Student: The target is a PDZ domain-containing protein from the Parcubacteria group.

Target sequence: MKTKGKIVQPYLGVRYMPVTEEIQKANNLPYGYGALVLRGERVTDFAVVPGSPADKAGIVENDIILEINGAKIDEKHQLSDQIAKFNVGDTISLKIWHKGEEKTIQVKLEERK

Starting minibinder: SRYERELVEFMLELNKDSGMSPEEIRRTARIVLEINRERLRRRGDEHFKLLLAPMRQFKKERGRPPTAEEYIEIGREFLEYAEELEAEEAAQ

Structure prediction before any mutation:
Amino acid sequence: MKTKGKIVQPYLGVRYMPVTEEIQKANNLPYGYGALVLRGERVTDFAVVPGSPADKAGIVENDIILEINGAKIDEKHQLSDQIAKFNVGDTISLKIWHKGEEKTIQVKLEERK
Amino acid sequence: SRYERELVEFMLELNKDSGMSPEEIRRTARIVLEINRERLRRRGDEHFKLLLAPMRQFKKERGRPPTAEEYIEIGREFLEYAEELEAEEAAQ
């Protein structure tokens, strides 16, 4: 979404890998879809950006984000594309697999800093 | 300097279970601060506090403190990030 004279994009603050059935099988994941929260190769490629909306909401590495506002996250409906549809300041509902449990959390989206 | 003392104290606590010696920690802290010297001069505590966050997050995610090399990489990569944000702000 564009704001007059400035592009302001909402962000959650996670790095992720899309989950496929192949990734599910290779890693014994409980789902064949979703966004698996994982760090990257660089020492500062954190899975969860410190101070981000995701960090404040308690999302951690190895969580799987399954749904956003009830909409399934998969290869055709990737997390980043779904987040881009919202505005800064919106509160969204995320269904996640967290430490062995499915849970739903509320996250207020912020401007990327 | 005050930042050297504070960074060393921070690293001693973060590395309390690591194999790094106090001397290695001091040497590493000096390198990190030298990399960040100019921005610390301009931004002071603002930059210093933000420099510590990625070090703490590293331990949270990996279950161990950074090694000497990793502390230096964090210091370098974070400086790059901070300078990129300043350049974007100045261009607006």

Tutor: Every structure and outcome here is a computed prediction, with no experiment to confirm it.

Student: Does Q57V/R62Q in the binder reduce binding to the target?

Tutor: Yes, it reduces predicted binding. Binder Q57 lies against target F46 and P50 and hydrogen-bonds to the V48 backbone, while binder R62 sits beside target R39. The mutant cannot be placed reliably. Valine's inability to make that bond may matter, but neither substitution is isolated. The starting design remains the template, the best so far.

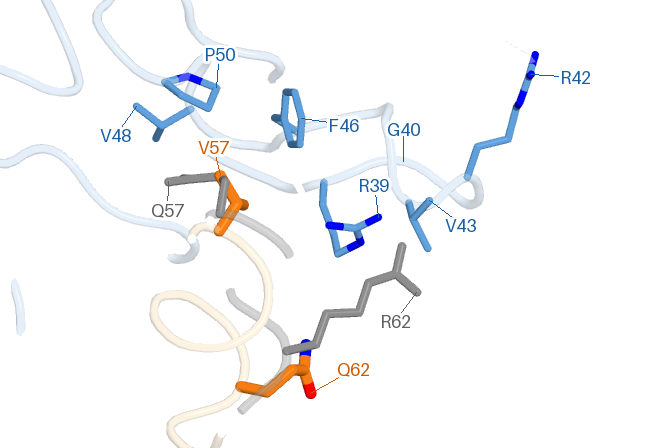
Q57V/R62Q near target R39, F46, V48 and P50, with old side chains gray, new ones orange and target residues blue. Only one of the repeated predictions is pictured each time, with dashes for its possible hydrogen bonds; some don't hold up in repeat predictions, and the text doesn't count them.

Student: Quick question: does R62V/E88R make it bind better?

Tutor: Yes, predicted binding goes up. V62 keeps the contact with target R39 without a competing positive charge, and binder E61 gains a salt bridge to that arginine. R88 only grazes target K113, so relieved repulsion is the likelier cause. Both substitutions enter the template.

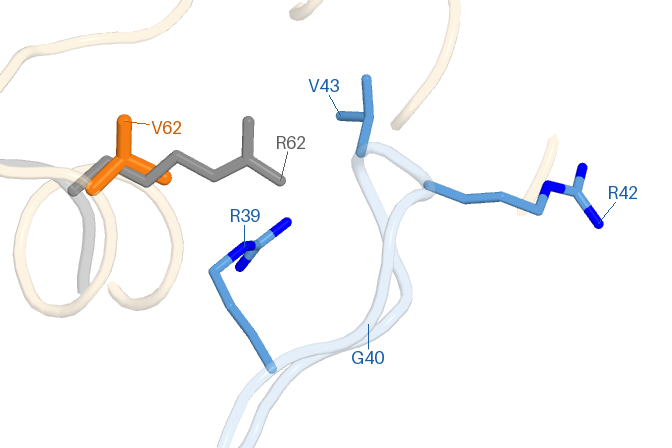
R62V beside target R39, R42 and V43.

Student: Characterise the binding outcome of E77N/R88Q.

Tutor: Greatly impaired binding is predicted. Binder E77 rests on target T44 and forms a salt bridge with R42, which neutral asparagine cannot do. Binder R88 has little contact to lose, so I suspect E77N, though the mutant has no dependable pose to inspect.

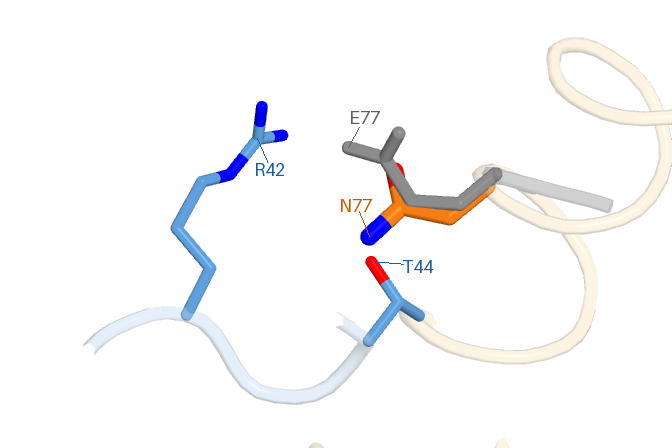
E77N laid onto the template's pose, near target R42 and T44.

Student: Would the P54W mutant outcompete the template for the target?

Tutor: Yes, plausibly it would, by a large predicted margin. Proline touches only target F46, whereas tryptophan spreads across T44, F46 and P50. Its broad ring probably buries more of this largely nonpolar patch, outweighing the contacts binder F78 loses with target T44 and F46. P54W is carried forward.

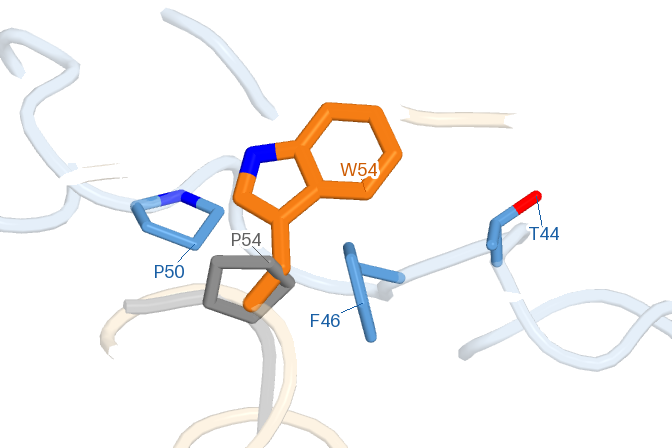
P54W with target T44, F46 and P50.

Student: Does E61D/Q92L reduce binding?

Tutor: Yes, predicted binding falls sharply, and no convincing complex emerges. Binder E61 pairs with target R39, lies against F46 and A47, and hydrogen-bonds to the backbone of A47 and V48. Aspartate keeps the charge but may be too short for that network. Binder Q92, which touches target K6, could also contribute.

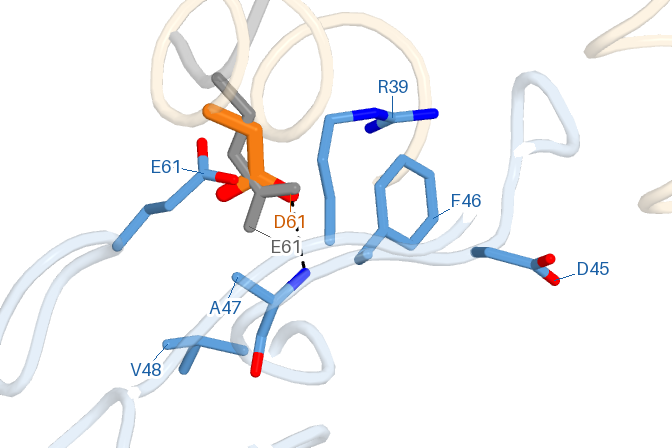
E61D near target R39, F46, A47 and V48.

Student: Does S18E/R88E make it bind better?

Tutor: Yes, modelled binding goes up. In the template, binder R88 brushes target R112, and restoring glutamate turns that meeting of like charges into a salt bridge. This probably explains the gain, since binder loop position 18 has no stable contact before or after. Binder Q92 loses its contact with target K6. Both substitutions are kept.

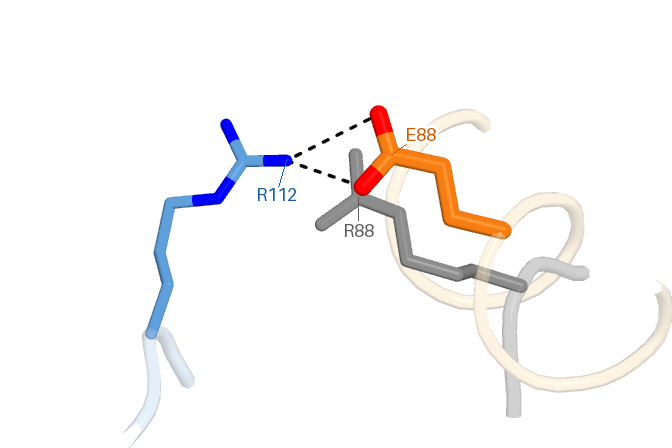
R88E beside target R112.

Student: Characterise the outcome of L52M/K59F.

Tutor: Essentially unchanged binding is predicted. Both positions are in binder helix 3, and neither engages the target consistently with either side chain. Binder Q92 touches target K6 again, without evident benefit. The template stays.

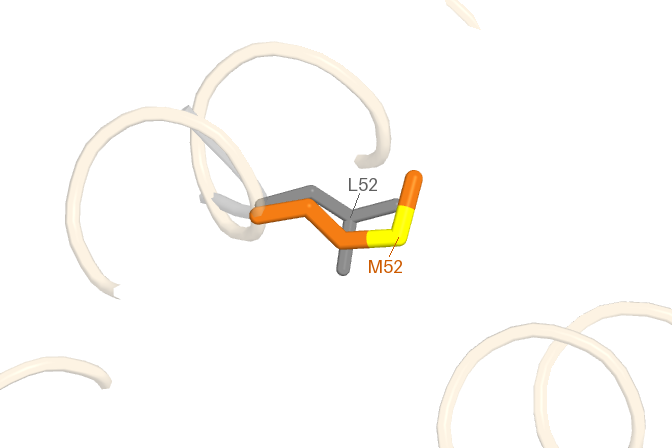
L52M, with no target residue close enough to draw.

Student: Would V62F outcompete the template?

Tutor: No, it is predicted to lose heavily. Valine and phenylalanine both lean on target R39, so the contacts don't explain the drop. A bulky ring may fit poorly where that arginine pairs with binder E61.

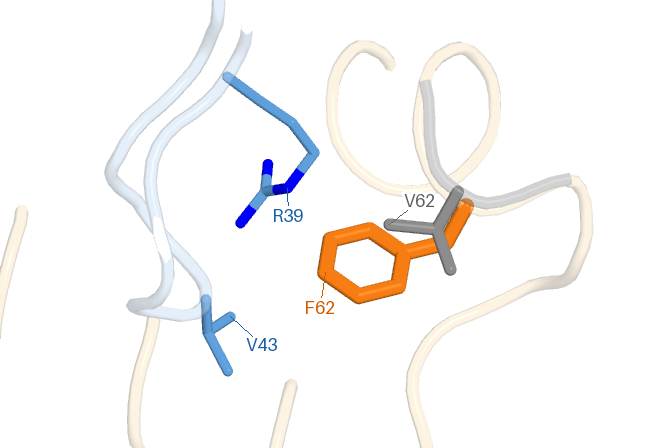
V62F near target R39 and V43.

Student: Does K60M/I74L reduce binding?

Tutor: Yes, it reduces computed binding. Binder I74, in helix 4, touches target V43 and T44, but leucine reaches only V43. M60 also gives up lysine's faint contact with target D55 and V60. Isoleucine's branching may suit this loop better, though either substitution could be responsible.

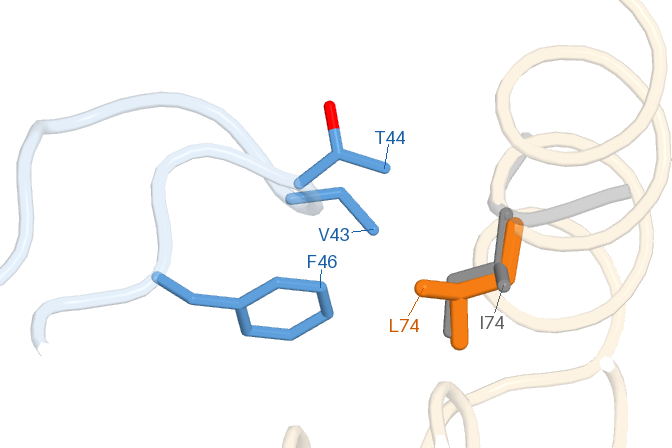
I74L near target V43, T44 and F46.

Student: Does E61K/E77S make it bind better?

Tutor: No, it is predicted to bind far worse, with no settled position on the target. Lysine would put a positive charge by target R39, where binder E61 makes its salt bridge. Serine may be too short to keep binder E77's hydrogen bond to target T44. Both could hurt.

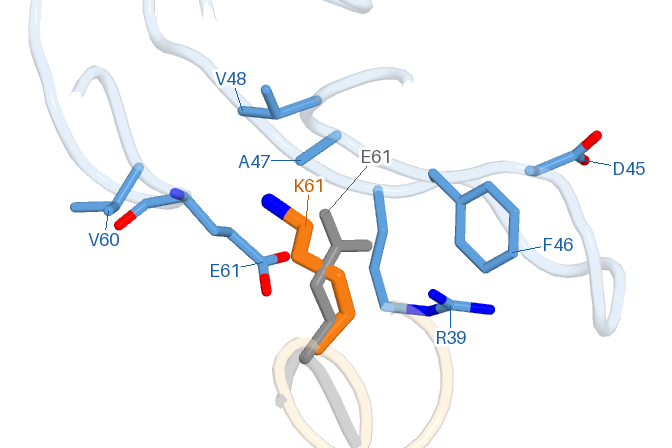
E61K laid onto the template's pose, near target R39, A47, V48 and E61.

Student: Characterise the binding outcome of I74Y.

Tutor: Severely impaired binding is expected. Isoleucine fits against target V43 and T44, and a larger ring with a polar tip probably cannot occupy that space as well. This is an inference, because the mutant's placement is uncertain.

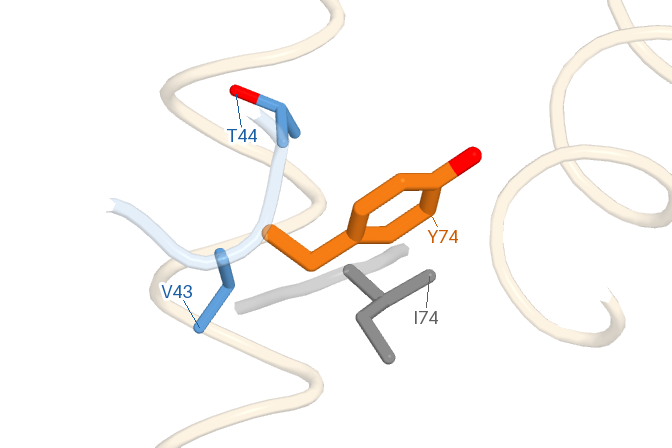
I74Y beside target V43 and T44.

Student: Would I74F/E88Q outcompete the template?

Tutor: No, the prediction puts it far behind. F74 keeps target V43 and T44 and even adds F46, but Q88 loses the salt bridge to target R112. The cost could come from that lost pairing, from a ring at binder position 74, as tyrosine suggests, or from both. Wider contact need not mean a better fit.

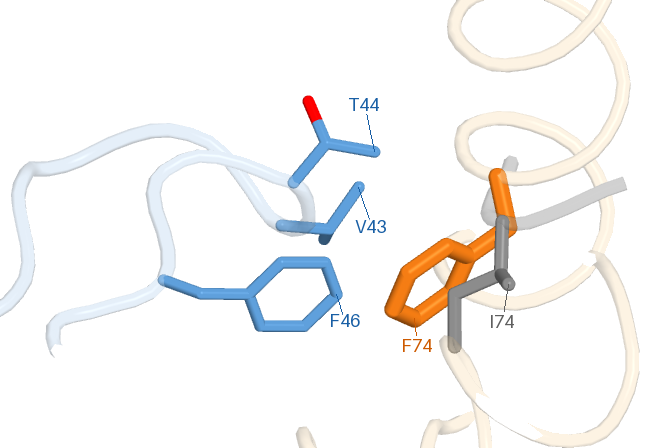
I74F with target V43, T44 and F46.

Student: Does F58T/E61R reduce binding?

Tutor: Yes, predicted binding drops steeply, leaving no trustworthy pose. The mutant removes the binder ring that rests on target V43 and reverses the charge facing target R39. Binder E61 does lie near the target's own E61, but its salt bridge and backbone bonds appear to outweigh that repulsion.

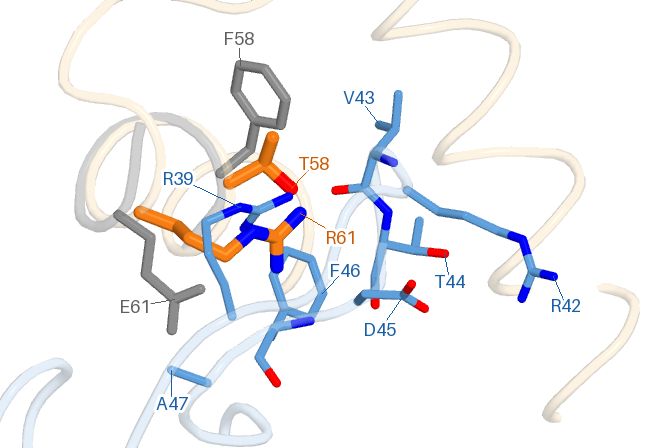
F58T/E61R laid onto the template's pose, near target R39, V43, F46 and A47.

Student: Quick question: does Q57F make it bind better?

Tutor: No, it is modelled to bind much worse. Phenylalanine keeps target F46 and P50 and also presses against V48 and D55, but loses the hydrogen bond to the V48 backbone. Binder K60 gains a salt bridge with target D55, and binder E77 gains contacts with target R42 and the T44 backbone. None of this compensates, suggesting that glutamine's bond matters more than added packing.

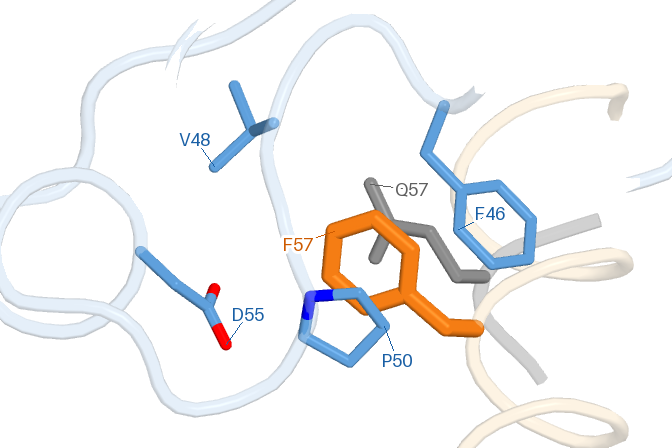
Q57F among target F46, V48, P50 and D55.

Student: Characterise the outcome of V62S/E77Y.

Tutor: Impaired binding is predicted. S62 scarcely reaches target R39, which valine sits against. Y77 still touches target T44 but lacks glutamate's hydrogen bond to it. Either loss could account for the decline.

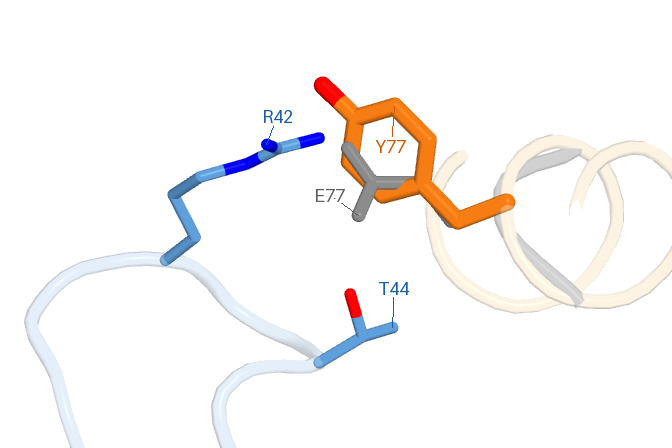
E77Y near target R42 and T44.

Student: Would E46D/F58V outcompete the template?

Tutor: Plausibly not; they look evenly matched in the prediction. Binder position 46 makes no lasting contact either way. V58 keeps phenylalanine's contact with target V43 and adds target F46, so a smaller hydrophobic residue seems adequate here. The template stays.

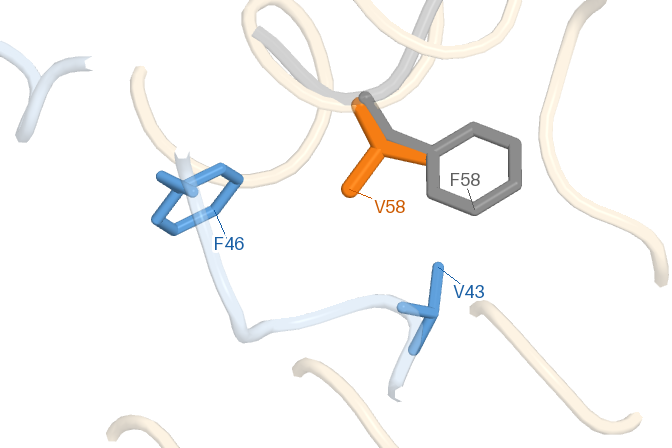
F58V beside target V43 and F46.

Student: Does V62Y/E70F reduce binding?

Tutor: Yes, it reduces predicted binding. Y62 retains target R39 and reaches V43, hydrogen-bonding to its backbone, while F70 touches target V43 as glutamate does. However, binder E61 loses its salt bridge to target R39, and binder I74 loses target V43. The new rings may gain their contacts at their neighbours' expense.

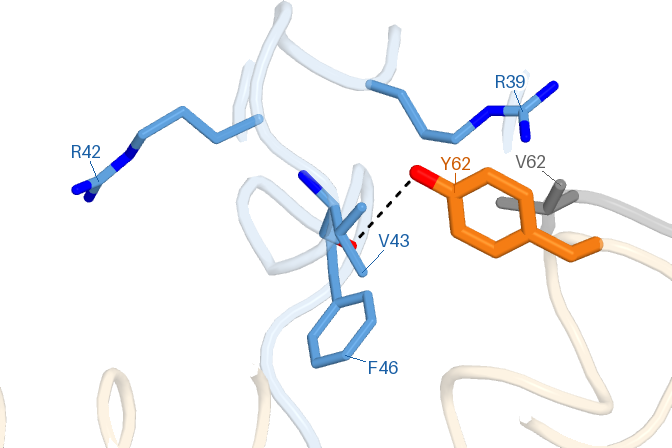
V62Y near target R39, R42, V43 and F46.

Student: Which design is best overall?

Tutor: The one carrying S18E/P54W/R62V, with position 88 back at its original glutamate. It is predicted to bind far better than the start, with a confidently modelled interface.

Final sequence: SRYERELVEFMLELNKDEGMSPEEIRRTARIVLEINRERLRRRGDEHFKLLLAWMRQFKKEVGRPPTAEEYIEIGREFLEYAEELEAEEAAQ

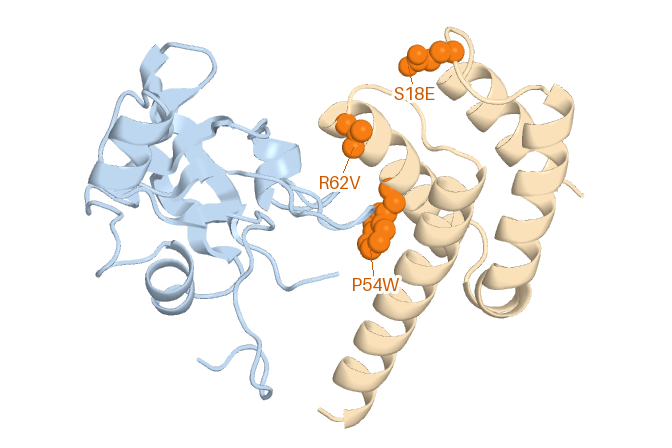
The final complex, with the target pale blue, the binder pale orange and side chains that differ from the start as orange spheres.

Student: What does this target want from a binder?

Tutor: The predictions favor binder helices 3 and 4 lying against the target's loop residues from R39 to P50. In helix 3, they favor tryptophan at 54 over target T44, F46 and P50, and glutamine at 57 to bond to the target's V48 backbone. Glutamate at 61 links target R39 with the A47 and V48 backbone; every mutant replacing it fares far worse, though each carries another substitution. Compact, uncharged valine suits binder position 62, and 58 appears to accept phenylalanine or valine.

In helix 4, they favor isoleucine at 74 against target V43 and T44, with binder E70 and E73 also meeting V43. Paired substitutions point to glutamate at 77 for target T44 and at 88 for target R112, near where binder L85 rests on target R112 and K113.

They argue against aromatic rings at binder positions 57, 62 and 74, against positive charges facing target R39 or R112, and against trading hydrogen bonds or salt bridges for extra bulk.